The target is the bacterial ribosomal silencing factor RsfS.

Target sequence: MRENLAEAIQTNQAATEICSSILNSCKDAKGQDLKLLSISEISDVADYFVIVSGRSDRQVQGIANRILEDLAIRGIKPFSLEGLEKGHWVLMDFGDIVVHVFYEPQREYYDLEGLWAKAPRVAL

Starting minibinder sequence: MSREELRELFEEVRRRLEEVLERHPDEEPARRLVKFIDRALDDIDGSEEGRLDPAVLSRILLVIMPFVKRVLEEVKEEVRAA

A model of the two together, with the target as the first chain:
Amino acid sequence: MRENLAEAIQTNQAATEICSSILNSCKDAKGQDLKLLSISEISDVADYFVIVSGRSDRQVQGIANRILEDLAIRGIKPFSLEGLEKGHWVLMDFGDIVVHVFYEPQREYYDLEGLWAKAPRVAL
Amino acid sequence: MSREELRELFEEVRRRLEEVLERHPDEEPARRLVKFIDRALDDIDGSEEGRLDPAVLSRILLVIMPFVKRVLEEVKEEVRAA
Repeated sequence: MRENLAEAIQTNQAATEICSSILNSCKDAKGQDLKLLSISEISDVADYFVIVSGRSDRQVQGIANRILEDLAIRGIKPFSLEGLEKGHWVLMDFGDIVVHVFYEPQREYYDLEGLWAKAPRVAL
Repeated sequence: MSREELRELFEEVRRRLEEVLERHPDEEPARRLVKFIDRALDDIDGSEEGRLDPAVLSRILLVIMPFVKRVLEEVKEEVRAA
């Protein structure tokens, strides 16, 4: 897992470490349908989206808090954090990586990843 | 950003994309963007307890704008070539 991820994320060692921690946090918190999209070719704001679902607003909050806690051990905080209180769509901006933690029906409703249909998916 | 300002920005982006679709109704990326924007506008104008924090939508608008601009630019190139 870690070695394959580092190869897939070729340009920024710090971003690779942050992304790896985020992906592991999502798996440990039992996040559903975890995806990593490479969007650098079509966005100046970020290089990657991490997209993951929770089956309830509480699980969404739990996934997001696990990411925050695990990265805090490394001294890493997001530049911005939105939506945590409601747990419907949590957006966590770490600069090169933006994390979207969705309550499952909200992910289907908005279909955010459909906007990026041509963006490469990174094999996880 | 206020809810009214956010609505105005989403509505303006929607208007630009609809102009594209009037000329090129089969532009799939533009259609997907209009649907996404309509969902966001429904949320902004909705009164349901499930409504998103406006800050989430404000941030996502900034994230999608480069994609919007690319879709609008690609259609302009097709028009010039025709």

Every structure described here, and every gain or loss in binding, is computed rather than measured.

Trial 1 makes the edits G50H and R51L in the starting design, and with them in place, predicted binding falls sharply. In the binder's loop between helices 2 and 3, Gly50 and Arg51 originally use their backbones to hydrogen-bond to the target's His88 and Lys86, respectively. The variant cannot be placed reliably on the target. Glycine may allow a loop shape that histidine resists, though either edit could be responsible. The starting design remains the current lead.

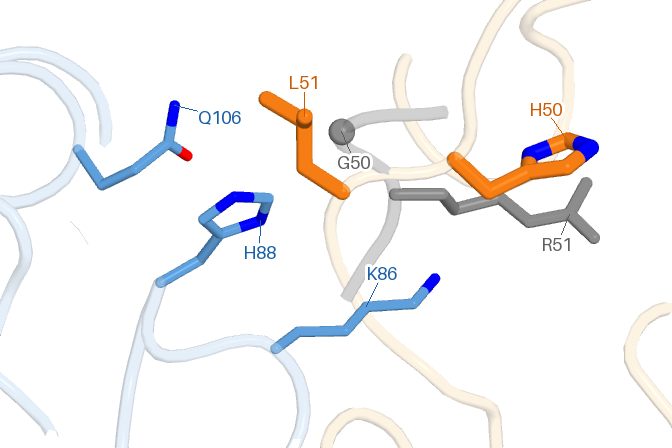
R51L and G50H beside target Lys86, His88 and Gln106, with old side chains in gray, new ones in orange and target residues in blue. The close-ups each come from a single predicted structure, whose polar contacts are dashed; the text follows the consensus of the predictions, so the two can differ.

Trial 2 combines D43E and A55V, and the variant's predicted affinity sinks far below that of the current lead. Beforehand, binder Asp43 in helix 2 grazes target Tyr110, while binder Ala55 in helix 3 rests against target Glu82. No dependable complex emerges afterward. Both edits add bulk, and valine suits a helix less well than alanine does, so crowding or helix strain is plausible.

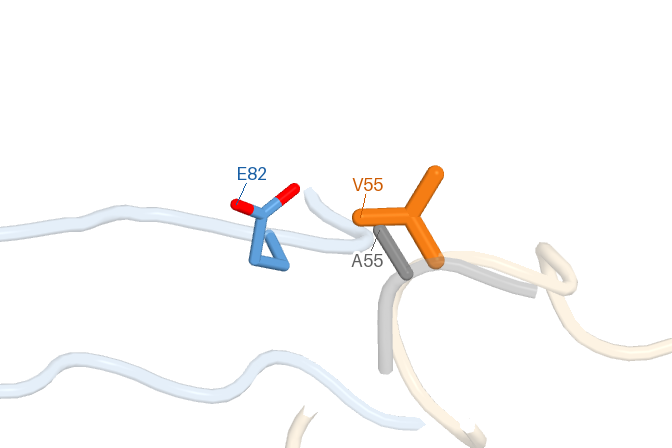
A55V beside target Glu82.

When trial 3 puts R32K and R51A into the binder, computed affinity for the target falls. Binder Arg32 in helix 2 hydrogen-bonds to the backbone of target Gly114, whereas Lys32 only brushes that residue, Leu115 and Ala117. In the binder's loop, Ala51 loses the backbone hydrogen bond to target Lys86. Either loss may contribute, and keeping a positive charge does not guarantee keeping a contact.

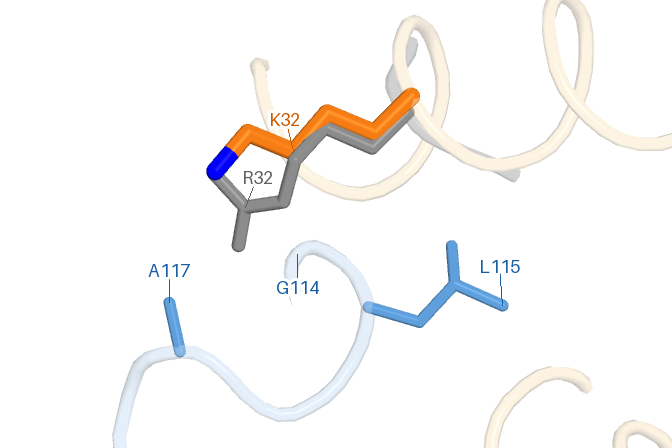
R32K with target Gly114, Leu115 and Ala117.

Trial 4 pairs R39K with R51P, and relative to the current lead, the variant is predicted to bind better. Binder Arg39 in helix 2 lies against target Tyr109 and Tyr110 and hydrogen-bonds to their backbones. Lys39 keeps the packing and the bond to Tyr109, and bonds to Tyr110 through its own backbone. Binder Pro51 gives up the bond to target Lys86 and settles against target His88.

Elsewhere, binder Gly50 now bonds to Lys86, and binder Asp53 meets target Gly83. Target Leu115 gains contact with binder Arg32 and loses it with binder Phe67. Proline restricts the backbone and may hold the loop in a useful shape, although the effects of the two edits cannot be separated. Both are carried forward in the new current lead.

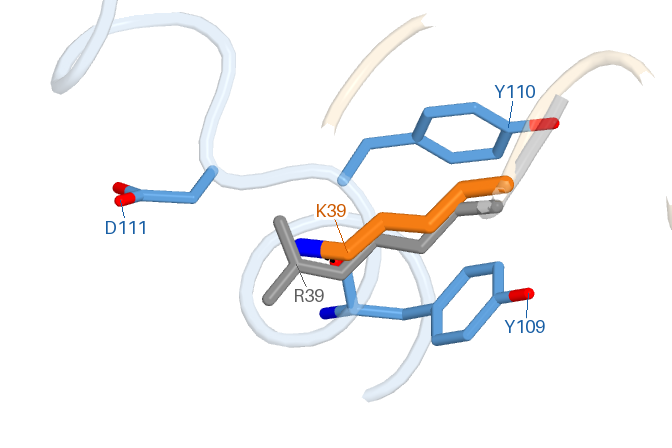
R39K with target Tyr109, Tyr110 and Asp111.

In trial 5, after R32K and R59E, modelled binding is greatly reduced. Binder Lys32 keeps the hydrogen bond to target Gly114 this time but loses its packing against Leu115. In helix 3, binder Glu59 still bonds to target Ser80 and contacts Leu91, as arginine did, but it brings a negative charge close to target Glu82 and Asp93. Repulsion from this acidic patch is a likely contributor.

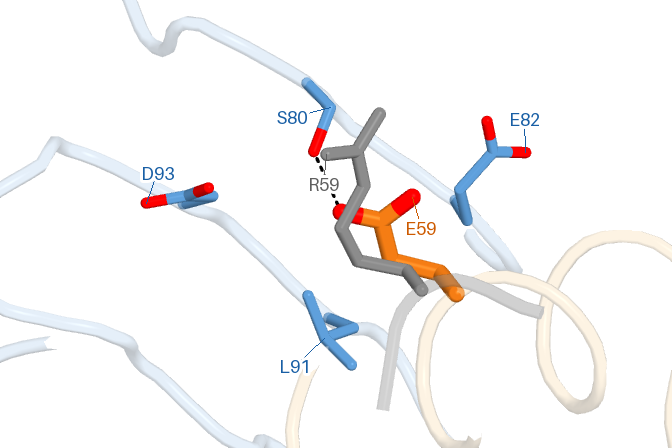
R59E among target Ser80, Glu82, Leu91 and Asp93.

With P51F and M65N in place in trial 6, predicted binding drops steeply. Binder Phe51 trades proline's contact with target His88 for a backbone hydrogen bond to Lys86, and binder Lys39 loses its backbone bond to target Tyr110. A new salt bridge from binder Arg59 to target Asp93 does not compensate. Position 65 in binder helix 3 has no steady target contact in either form, so any harm from asparagine would presumably act through the binder's fold.

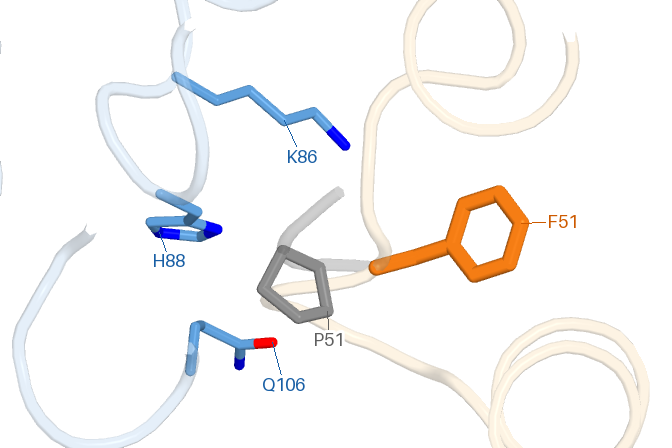
P51F near target Lys86, His88 and Gln106.

In trial 7, the F36Y and I60V variant's computed affinity lands far below the current lead's. Binder Phe36 in helix 2 nestles among target Trp89, Tyr110, Leu112 and Leu115, and binder Ile60 in helix 3 meets target Trp89, Leu91 and Leu112. The variant's position on the target is uncertain. One edit adds a hydroxyl and the other removes a carbon, and a closely fitted hydrophobic patch might penalize either.

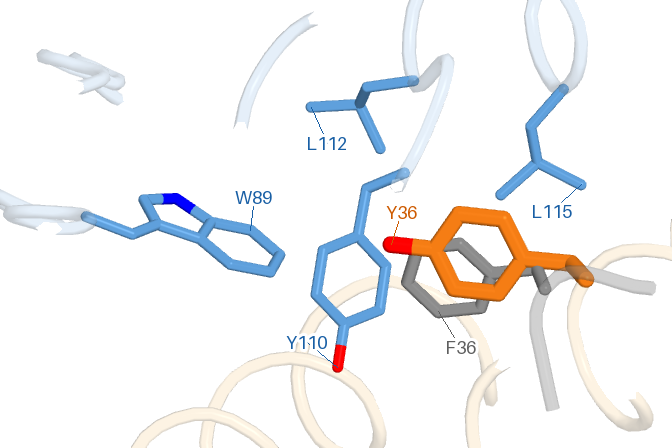
F36Y among target Trp89, Tyr110, Leu112 and Leu115.

When D42M and L57Y go into the binder in trial 8, expected affinity falls a long way. In the current lead, Asp42 in helix 2 only skims target Tyr109, while binder Leu57 in helix 3 presses against target Tyr110. The larger tyrosine may not fit where leucine did, but without a trustworthy model of the complex this remains a guess.

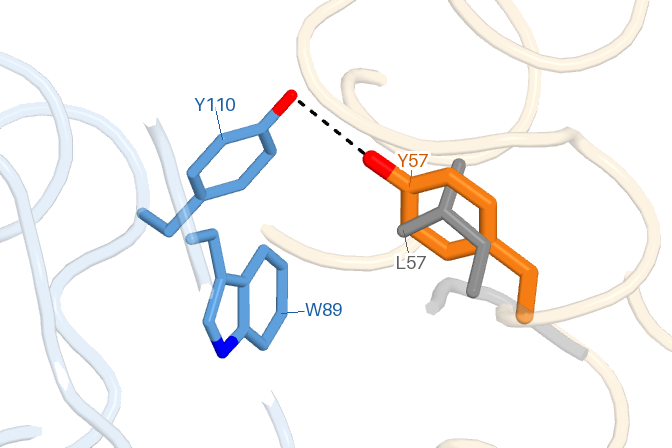
L57Y beside target Trp89 and Tyr110.

Trial 9 makes D43L and R59E, and compared with the current lead, the variant is predicted to bind far worse. Binder Asp43 hydrogen-bonds to target Tyr110 in the current lead, which a leucine side chain cannot do. Binder Arg59 contacts target Ser80 and Leu91. No reliable arrangement is found for the variant, though the result agrees with the charge repulsion suggested by trial 5.

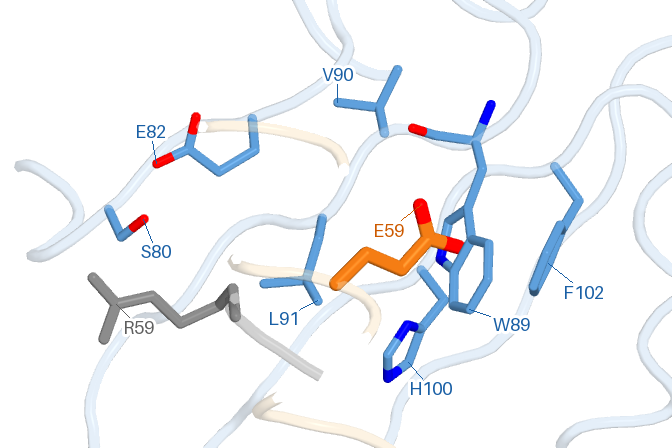
R59E, with the variant laid onto the earlier design's pose, near target residues including Ser80, Glu82, Trp89 and Leu91.

After F36L and K39R in trial 10, computed binding is much reduced, and the binder has no well-defined placement. The second edit restores the starting residue beside target Tyr109 and Tyr110, where it was compatible with a modelled complex. Suspicion therefore leans toward binder Leu36, which is hydrophobic but may fill the space by target Trp89 less well than an aromatic ring. The trial does not isolate it.

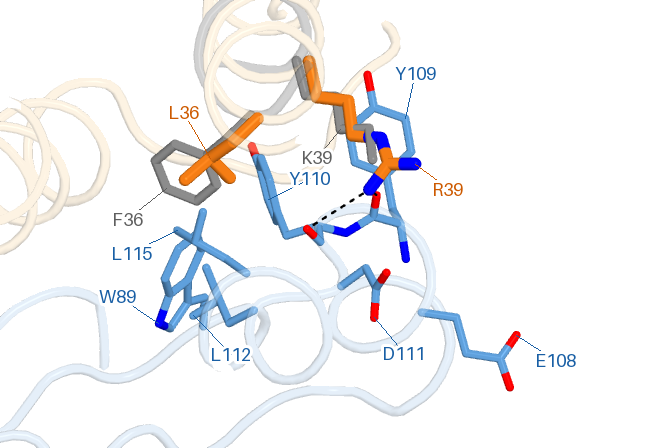
K39R and F36L with target residues including Trp89, Tyr109, Tyr110, Leu112 and Leu115.

With L33V and A40V installed in helix 2 in trial 11, predicted binding falls. Binder Val33 retains leucine's contact with target Leu115, and binder Val40 presses on target Tyr110, which alanine hardly reached. However, binder Lys39 and Asp43 both lose their hydrogen bonds to Tyr110, even as binder Arg59 gains the salt bridge to target Asp93. The added bulk may buy packing at the expense of neighboring polar contacts.

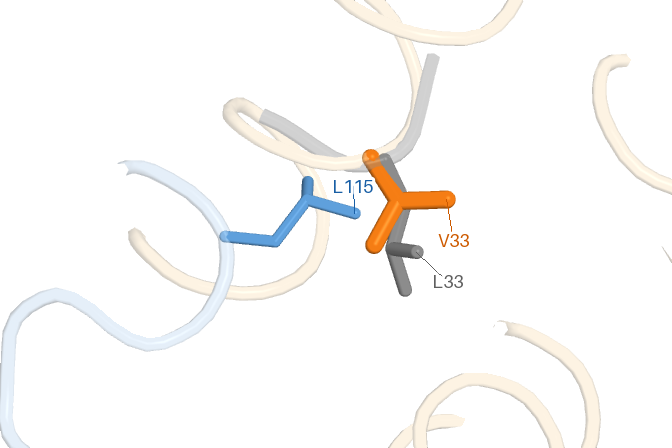
L33V beside target Leu115.

In trial 12, the R32A and L62S variant's modelled affinity sinks below that of the current lead. Binder Ala32 still touches target Leu115 but loses the hydrogen bond to Gly114, while binder Leu52 gains a backbone bond to target Lys86. Position 62 in binder helix 3 makes only glancing contact with target Val45 before and after. The cost may come from the missing arginine bond or from serine's weaker preference for a helix.

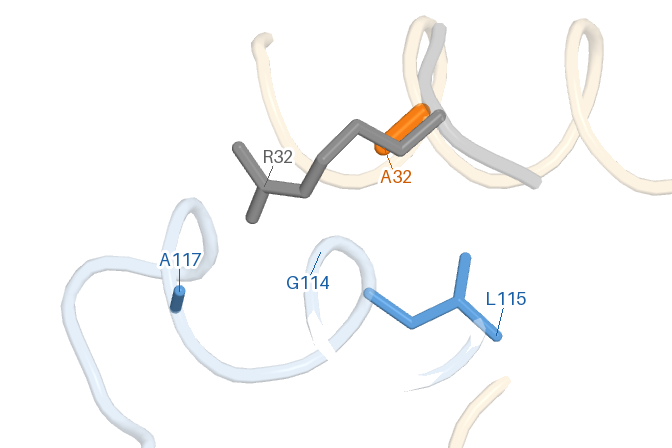
R32A with target Gly114, Leu115 and Ala117.

When trial 13 puts P51Y and D53S into the binder's loop, predicted affinity falls heavily. Tyr51 contacts target His88 and Gln106 and makes a backbone hydrogen bond to His88. Binder Ser53 removes a negative charge near target Glu82 but gives up aspartate's contact with Gly83. Much of this looks favorable locally, yet binder Arg32 and Ala55 lose their packing against target Leu115 and Glu82, respectively, and binder Lys39 loses its backbone bond to target Tyr110. The altered loop may shift how both helices sit.

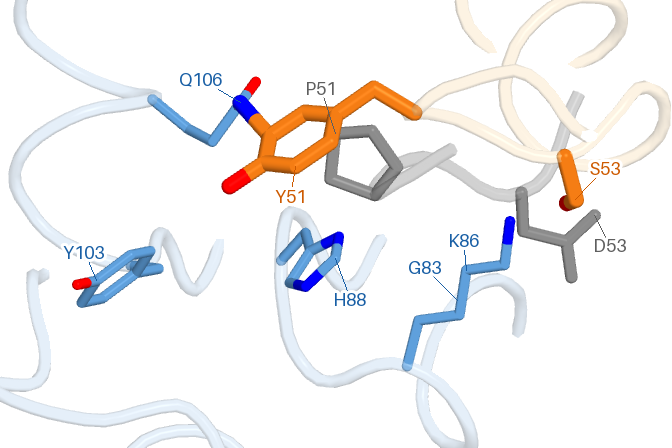
P51Y and D53S with target Gly83, Lys86, His88, Tyr103 and Gln106.

Trial 14 combines L33V and E48L, and relative to the current lead, the variant is expected to bind far worse. Before the edits, binder Leu33 touches target Leu115, and the backbone of binder loop residue Glu48 bonds to target Lys86. The variant yields no credible complex. Since Val33 kept its contact in trial 11, a loop disturbed by Leu48 is a reasonable but unproven explanation.

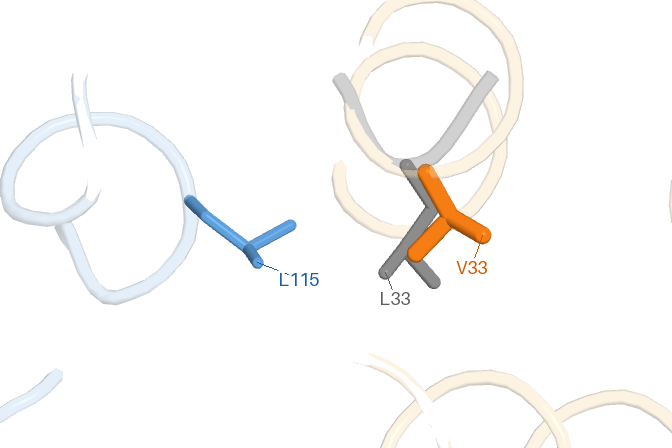
L33V shown with target Leu115.

In trial 15, after F36D and D43M, predicted binding is severely reduced. The new contacts cannot be established, but chemistry suggests why both edits could hurt. Binder Asp36 would put a charge where phenylalanine meets the target's hydrophobic patch, and binder Met43 lacks the carboxylate suited to hydrogen bonding with target Tyr110.

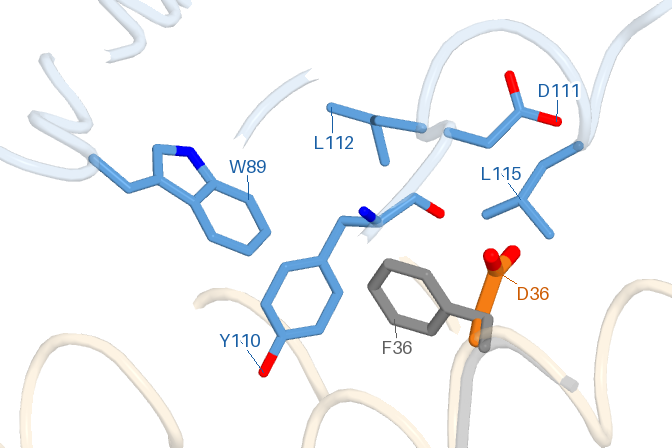
F36D, with the variant laid onto the earlier design's pose, among target Trp89, Tyr110, Asp111, Leu112 and Leu115.

With F36Q and L62Y in place in trial 16, computed binding again falls sharply, and the binder finds no convincing position. Glutamine is uncharged, but its polar amide is probably a poor substitute for a ring against target Trp89 and Leu112. Binder Tyr62 also adds bulk near target Val45. Every replacement of binder Phe36 so far accompanies a large predicted loss, though always alongside another edit.

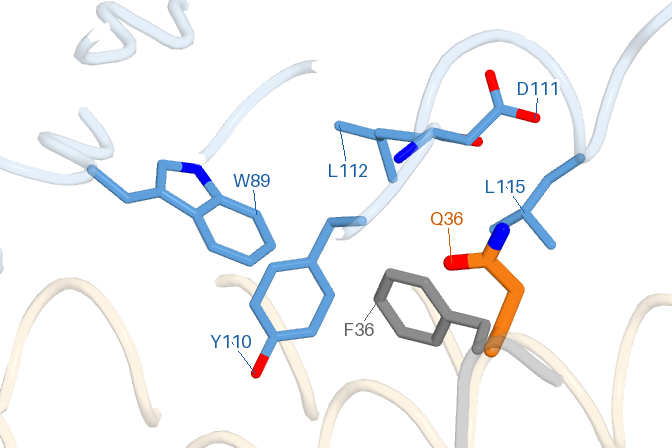
F36Q, with the variant laid onto the earlier design's pose, among target Trp89, Tyr110, Asp111, Leu112 and Leu115.

When trial 17 puts V63L and F67L into helix 3, predicted affinity for the target rises. Binder Leu63 keeps valine's contact with target Phe49 and also reaches Val98. Binder Leu67 keeps phenylalanine's contact with target Trp116 and adds Leu115. Binder Arg59 forms the salt bridge with target Asp93 and binder Pro66 meets target Ser43, while binder Arg32 stops packing against Leu115. Lengthening one side chain and trimming another a helical turn away may seat the helix more snugly. Both edits are kept.

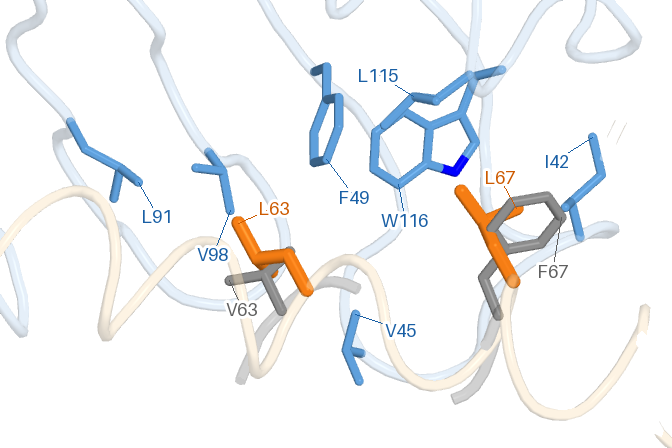
V63L and F67L with target residues including Phe49, Val98, Leu115 and Trp116.

The best design overall carries R39K, R51P, V63L and F67L. It is predicted to bind far better than the starting design, and its interface is modelled with confidence.

Final sequence: MSREELRELFEEVRRRLEEVLERHPDEEPARRLVKFIDKALDDIDGSEEGPLDPAVLSRILLLIMPLVKRVLEEVKEEVRAA

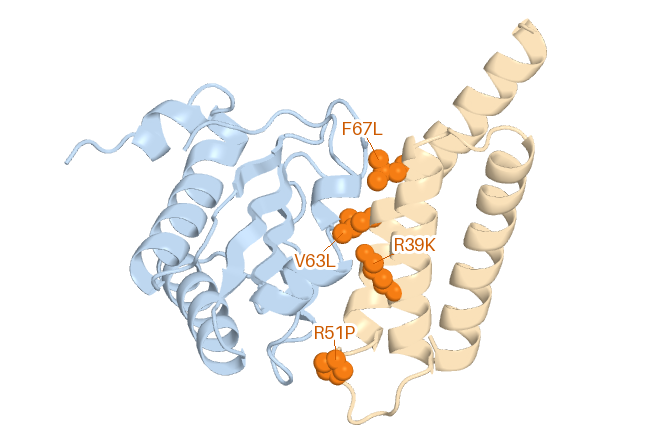
The whole final complex, with the target in pale blue, the binder in pale orange and the side chains that differ from the start as orange spheres.

The predictions favor a binder that covers the hydrophobic surface of RsfS with closely fitted nonpolar side chains. Binder Phe36 sits among target Trp89, Tyr110, Leu112 and Leu115, supported by binder Leu33, Leu52, Val56, Leu57 and Ile60. Leucines at binder positions 63 and 67, favored as a pair, cover target Phe49, Val98, Leu115 and Trp116.

Around that core, the predictions favor binder Arg59 facing the target's acidic Glu82 and Asp93, binder Lys39 hydrogen-bonding to target Tyr109 and Tyr110, and binder Asp43 bonding to Tyr110. They also favor a binder loop with Gly50 and Pro51 against target Lys86 and His88, and keeping binder Arg32. Because all the edits come in pairs, the cautions are inferences: avoid polar or smaller residues at binder position 36, a negative charge at 59, aromatic rings at 51, and nonpolar replacements or added bulk that cost the hydrogen bonds to target Tyr110.